Student: The target is a DUF5648 domain-containing protein from unclassified Cyanobacteriota.

Target sequence: MSIITPVYEYYAETPIWRYQYSPSPDIGEGWKRSGVAFFAFGSGEPNTVPVYRFFAKDPWRYYYSTNSTPPQGWLQDGPAFYAYKAQPASGSIPLYQYSAQNPWRYQYSLKDDLVSSGKAPGWTFEDAAFYIFDATPAV

Starting minibinder: QERMSPEDLFDEIERTLRDIYSRASADGKPRVRAYQDMVRKNRKESKALTESESRIVALFLRRLVRRLREELEQ

Co-folded model of the target and the binder:
């Protein structure tokens, strides 16, 4: 069974600047939806793995990974969606991880050149996190 | 610009899947039904989205459904 779902980017500025990614079109008060970030699976499919959401405080922040073990100082908040862990399969492409400070936060993008092209000052490129489907509309 | 609305796109997608289903072999029908369920779920959820977001979702799903048709026709 194939269950492709859009995954939306959400951001919040209060009390602290932070981002979330969720297949839910509404994640509650205090969050604003930026738009469709990418497409992934809503449930397990052959060769897919869960992408876990991790969260932490001070600052309040989120991080996404196929590794179920929380990084030190983080708590795991269960699977957010399903994706491919390693090399691209079935037309999937990498989703790239970026981090920044002041406040410490993560954001994800289909583009690998935001730092090198100067379009994301203050961000650090952290390579591909997992493999998903492009949100860019076809005509 | 004058392009189909998200609702028109979803109507097209569902019509295409119905046509694919009617032509699919018995072995292929479960896969097509899975796509129908996926499209219906996304259509329902898209009602909470902006028109721009709904359009992105619909266009992506149309691409998937067209690829399914190509794969089943070999």
């Amino acid at each position: 069974m194939s269950i492709i779902t859009p995954v939306y980017e959400y951001y919040a500025e209060t009390p602290i600047w932070r981002y979330q990614y969720s297949p839910s079109p509404d994640i509650g008060e205090g969050w604003k939806r930026s738009g469709v970030a990418f497409f992934a699976f809503g449930s397990g499919e052959p060769n897919t793995v869960p992408v876990y959401r991790f969260f932490a405080k001070d600052p309040w922040r989120y991080y996404y990974s196929t590794n179920s073990t929380p990084p030190q100082g983080w708590l795991q908040d269960g699977p957010a969606f399903y994706a491919y862990k390693a090399q691209p399969a079935s037309g999937s492409i990498p989703l790239y991880q970026y981090s920044a400070q002041n406040p410490w936060r993560y954001q994800y993008s289909l583009k690998d050149d935001l730092v090198s092209s100067g379009k994301a000052p203050g961000w650090t490129f952290e390579d591909a996190a997992f493999y998903i489907f492009d949100a860019t509309p076809a005509v | 610009q004058e392009r189909m609305s998200p609702e028109d796109l979803f109507d097209e997608i569902e019509r295409t899947l119905r046509d694919i289903y009617s032509r699919a072999s018995a072995d292929g029908k479960p896969r097509v039904r899975a796509y129908q369920d996926m499209v219906r779920k996304n259509r329902k959820e898209s009602k909470a989205l902006t028109e721009s977001e709904s359009r992105i979702v619909a266009l992506f799903l149309r691409r998937l459904v067209r690829r399914l048709r190509e794969e089943l026709e070999q």

Tutor: All structures and binding effects here come from prediction, not laboratory measurement.

Student: Evaluate the binder edits I56T and V57L: better, worse or equivalent?

Tutor: Far worse, by prediction. Both sit in helix 3 and keep their partners, target V36 and F39 for position 56, P6 and F39 for 57. Binder A48 loses target P25. Leucine's longer reach may shift the fit, but neither edit is isolated.

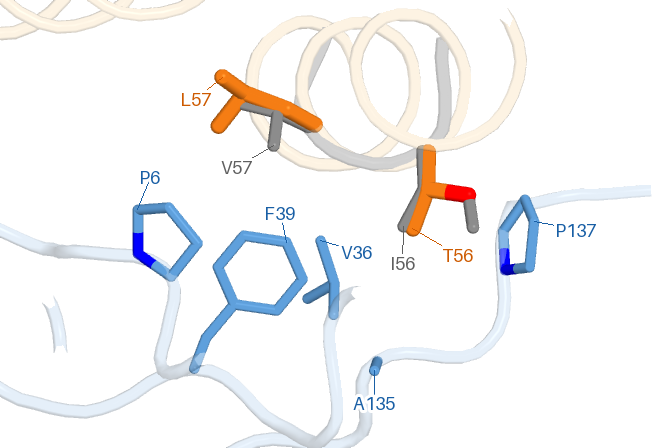
I56T and V57L near target P6, V36 and F39, with old side chains gray, new ones orange and target residues blue. In every panel, a dashed line is a polar contact in that particular model; the discussion ignores those that don't recur across predictions.

Student: Do V57L, R63N and L64F help or hurt?

Tutor: They hurt predicted binding badly. N63 hydrogen-bonds to the backbone of target T136, and F64 extends from target I4 to I3 and F133. However, binder E53 and I56 both lose target V36, and I56 also loses F39. Gains at one end of helix 3 may come at the other's expense.

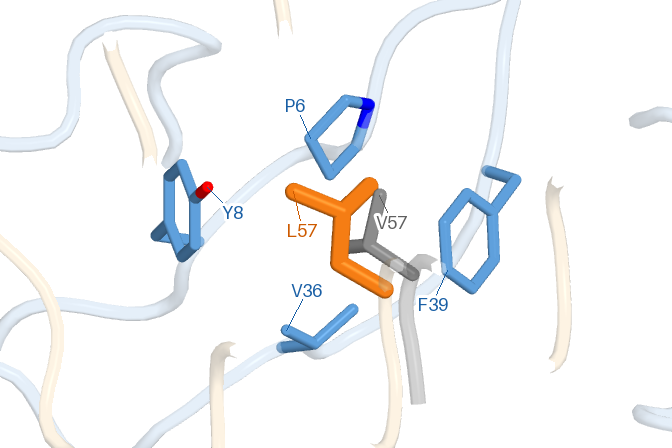
V57L beside target P6, Y8, V36 and F39.

Student: Label E53D with F60Y as gain, loss or neutral.

Tutor: A large predicted loss, with no reliable binding pose. E53 forms a salt bridge with target R33, which the shorter aspartate may struggle to reach. Tyrosine adds a polar hydroxyl where F60 meets the nonpolar target residues I4, F39 and F133.

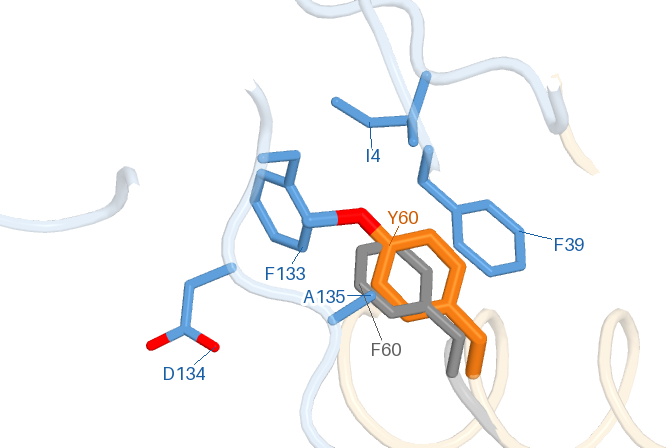
F60Y near target I4, F39 and F133.

Student: Is E53N with F60R better, worse or equivalent?

Tutor: Predicted to be far worse, again without a dependable pose. Asparagine removes the charge that pairs with target R33, while arginine brings charge to a greasy patch. Either could be responsible.

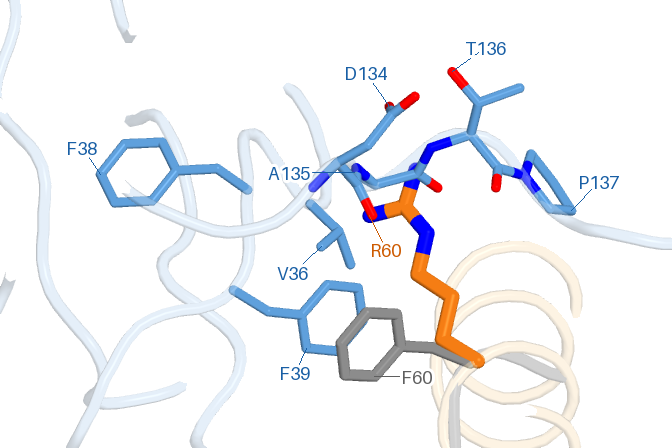
F60R, overlaid on the earlier design's pose, near target V36, F39 and A135.

Student: Do N42Y and L64F help or hurt?

Tutor: They help in the prediction, and this becomes the best design so far. N42, in helix 2, hydrogen-bonds to the backbone of target I4. Tyrosine keeps that bond, adds others to target S2 and T5, and lies against the stretch from S2 to P6, apparently profiting from both ring and hydroxyl. F64 touches target I3 as well as I4. The credit is shared, and both carry forward.

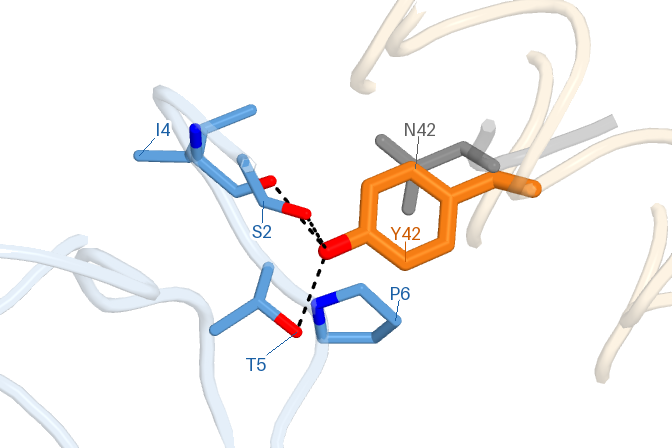
N42Y beside target S2, I4, T5 and P6.

Student: Gain, loss or neutral for L49Y, E53L and I56R?

Tutor: A heavy predicted loss, with the binder's placement uncertain. Leucine cannot form a salt bridge with target R33, and arginine puts charge beside the nonpolar V36, F39 and A135. Tyrosine may also crowd the spot where loop residue L49 meets target Y8 and R33.

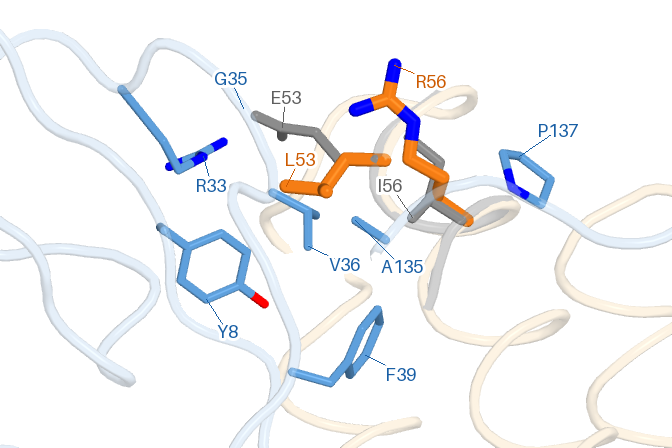
E53L and I56R, overlaid on the earlier design's pose, near target R33, V36 and F39.

Student: Evaluate K41E, E45I and I56V.

Tutor: A far worse binder, as modelled. I45 still touches target P25, and V56 keeps all of isoleucine's partners. Position 41 loses only a faint contact with target S2, so the contacts leave the drop unexplained.

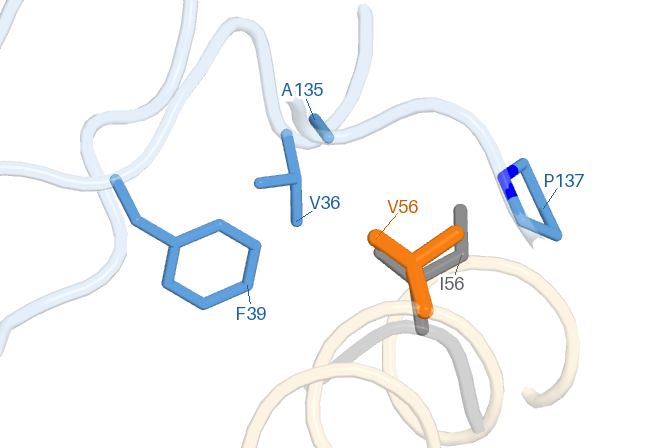
I56V near target V36, F39 and A135.

Student: Do L49Q and R67K help or hurt?

Tutor: They are predicted to hurt greatly. Glutamine gains a hydrogen bond to target Y8 but gives up leucine's packing against R33, and binder A48 loses its backbone hydrogen bond to that arginine. Position 67 only grazed target S90, so I suspect the looser hold on R33.

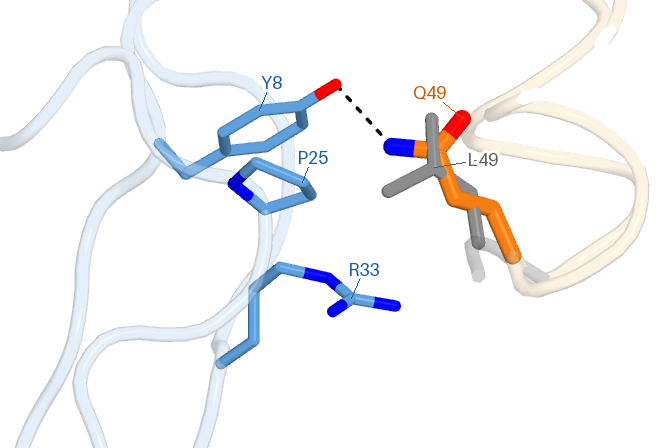
L49Q with target Y8, P25 and R33.

Student: How would you label M38P with L49V?

Tutor: A large computed loss. Valine keeps target Y8 and R33 and adds P25. Position 38, which lay against target I3 and I4, retains only I3. Proline also lacks the backbone NH a helix needs, so it may distort helix 2.

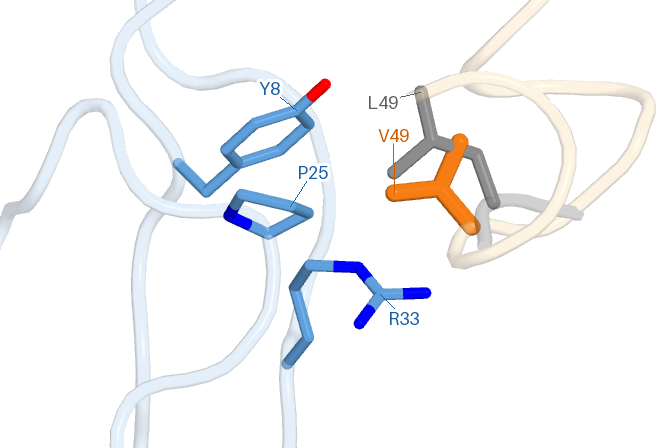
L49V with target Y8, P25 and R33.

Student: Better, worse or equivalent with E45Q and I56P?

Tutor: Much worse in the prediction, with no trustworthy pose. Glutamine is a mild change beside target P25. The likelier culprit is proline, which could kink helix 3 where it meets target V36, F39 and A135.

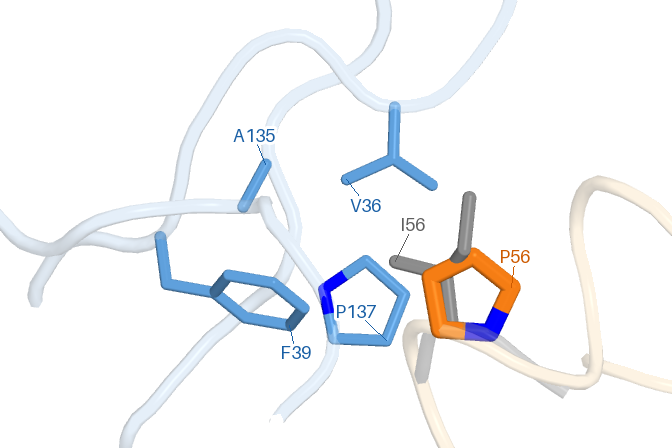
I56P near target V36, F39 and A135.

Student: Do Y35F and E45N help or hurt?

Tutor: They hurt substantially, by prediction. Without its hydroxyl, the binder's ring at 35 moves from target I3 to M1. N45 still touches target P25, though asparagine tends to favor helices less than glutamate. Small contact changes like these hardly account for the result.

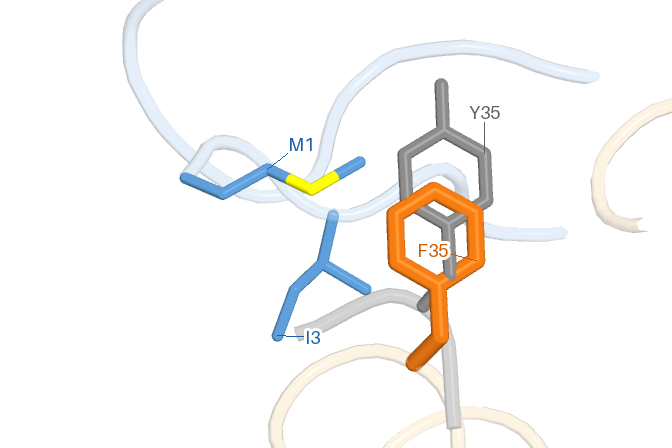
Y35F near target M1 and I3.

Student: Label M38V, E45W and L61I.

Tutor: A large predicted loss, and the pose becomes unreliable. Valine may be too short to replace methionine on target I3 and I4, and tryptophan adds bulk near target P25. L61 only brushes target I4, but two new side chains branching near the backbone could strain the helices.

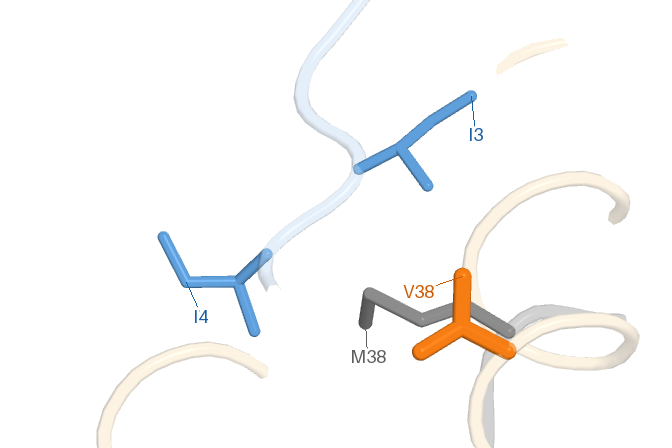
M38V beside target I3 and I4.

Student: Evaluate A48Y, V57H and F60P.

Tutor: Far worse as computed, with no convincing pose. Tyrosine replaces a tiny residue near target P25 and R33, and histidine puts a polar ring against target P6. Proline removes the contact with target I4, F39 and F133 while threatening helix 3. Any of them could contribute.

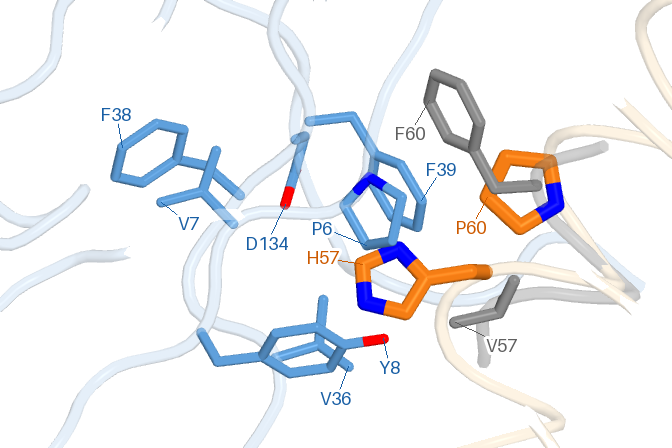
V57H and F60P, overlaid on the earlier design's pose, near target P6, V36 and F39.

Student: Do I56T, F60G and R63N help or hurt?

Tutor: They help predicted binding, and all three join the best design so far. Glycine leaves almost no contact at 60, but binder F64, one helical turn along, now reaches target F39 and F133. Removing one ring may let the other settle in. T56 keeps target V36 and A135 while releasing F39, and N63 has no lasting contact. I56T and R63N each appeared in a losing variant, so context seems to matter, and no single edit can claim the gain.

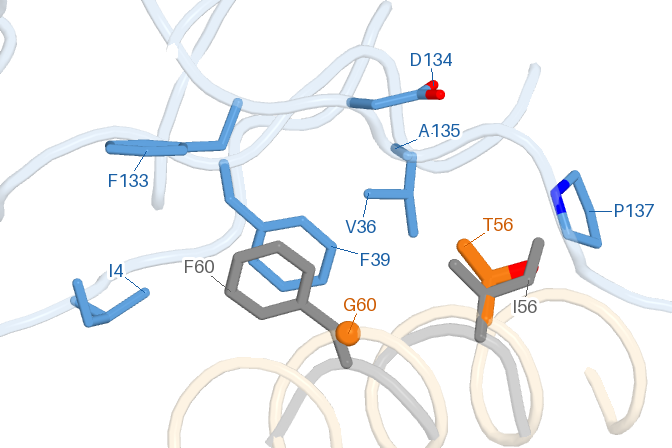
I56T and F60G near target I4, V36, F39, F133 and A135.

Student: Gain, loss or neutral for D37A and E45L?

Tutor: A predicted loss. Position 37 has no regular target contact either way, and 45 loses its faint touch on target P25. Binder Y35 also leaves target I3, and K41 loses a hydrogen bond to target S2. Removing two acidic residues may affect helix 2 indirectly.

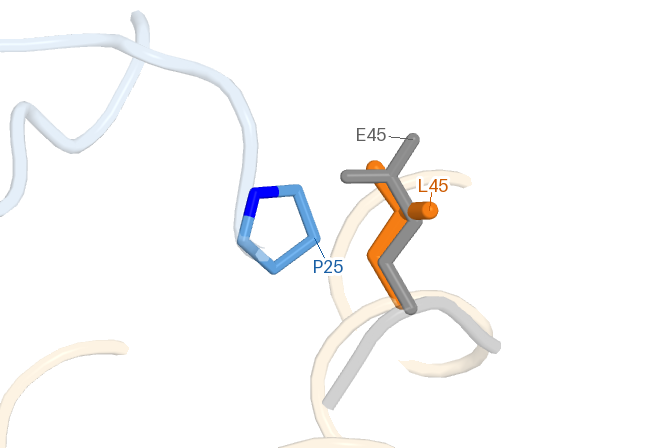
E45L near target P25.

Student: Are R3N, L49G and V57L better, worse or equivalent?

Tutor: Far worse, the prediction says. Binder position 3 stays off the interface. Glycine gives up target Y8 and nearly all contact with R33. L57 adds target F39 to P6, but binder Y35 and M38 lose target I3, and K41 loses target S2. That is another defeat involving V57L, although it always has company.

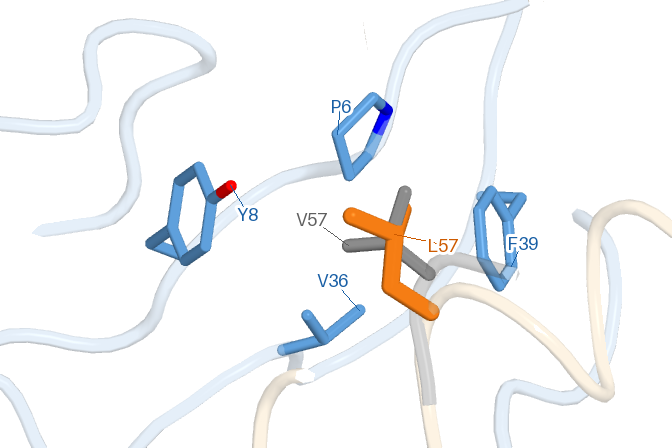
V57L beside target P6, Y8, V36 and F39.

Student: Do R3N and E45L help or hurt?

Tutor: They hurt markedly in the prediction. Neither position's own contacts change, yet binder K41 loses its bond to target S2 and Y42 stops packing against target I4. The K41 bond disappears in both E45L variants, hinting that glutamate helps position that lysine.

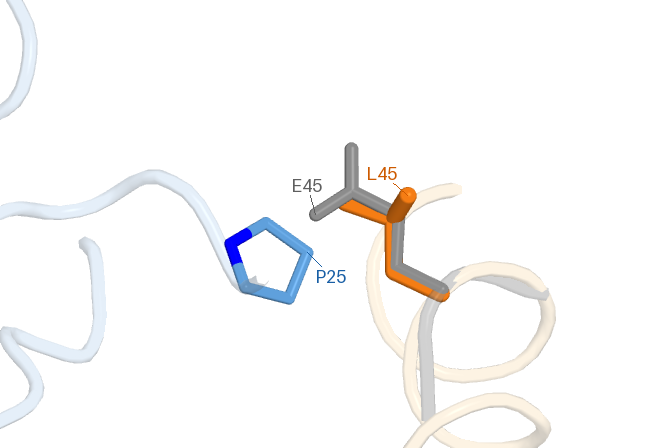
E45L near target P25.

Student: Label M38W, Y42L and E53L.

Tutor: A large predicted loss, without a credible pose. Leucine cannot supply Y42's side-chain hydrogen bonding along target I4 and T5, or E53's salt bridge to target R33. Tryptophan may also crowd target I3 and I4.

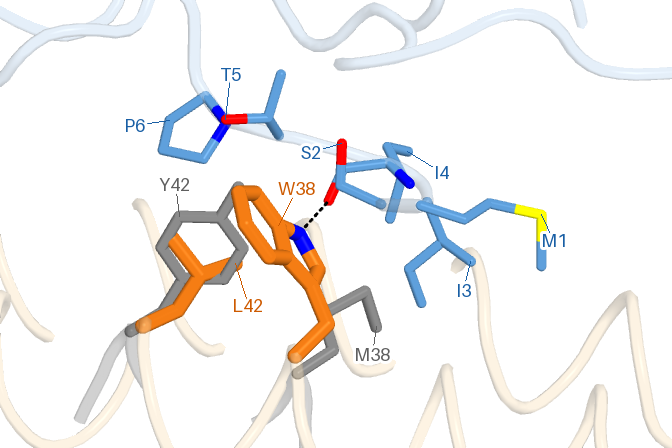
Y42L and M38W beside target I3, I4, T5 and P6.

Student: Which design is best overall?

Tutor: The one from round 14, carrying N42Y, I56T, F60G, R63N and L64F. It is predicted to bind far better than the start, with a confidently modelled interface.

Final sequence: QERMSPEDLFDEIERTLRDIYSRASADGKPRVRAYQDMVRKYRKESKALTESESRTVALGLRNFVRRLREELEQ

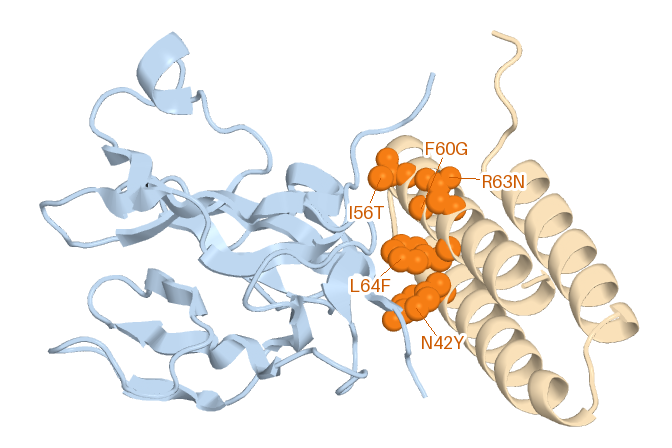
The final complex, with the target pale blue, the binder pale orange and side chains that differ from the start as orange spheres.

Student: What does this target want from a binder?

Tutor: The predictions favor three contact areas, though grouped edits make each preference an inference. Along target S2 to P6, they favor tyrosine at binder position 42, which both packs and hydrogen-bonds. Y35 and M38 cover target I3 and I4, and K41 bonds to S2.

Around target R33, they favor binder E53's salt bridge, A48's backbone hydrogen bond and leucine at 49, which also touches target Y8. Every variant replacing E53 lacks a reliable pose.

On the nonpolar patch of target I4, F39 and F133, they favor phenylalanine at binder 64, with glycine at 60 apparently making room. Compact binder residues lie alongside, T56 on target V36 and A135, and V57 on target P6.

The predictions argue against proline within the helices, arginine facing the nonpolar surface, larger residues at 57, and replacing binder L49 or E45, even though E45 hardly touches the target.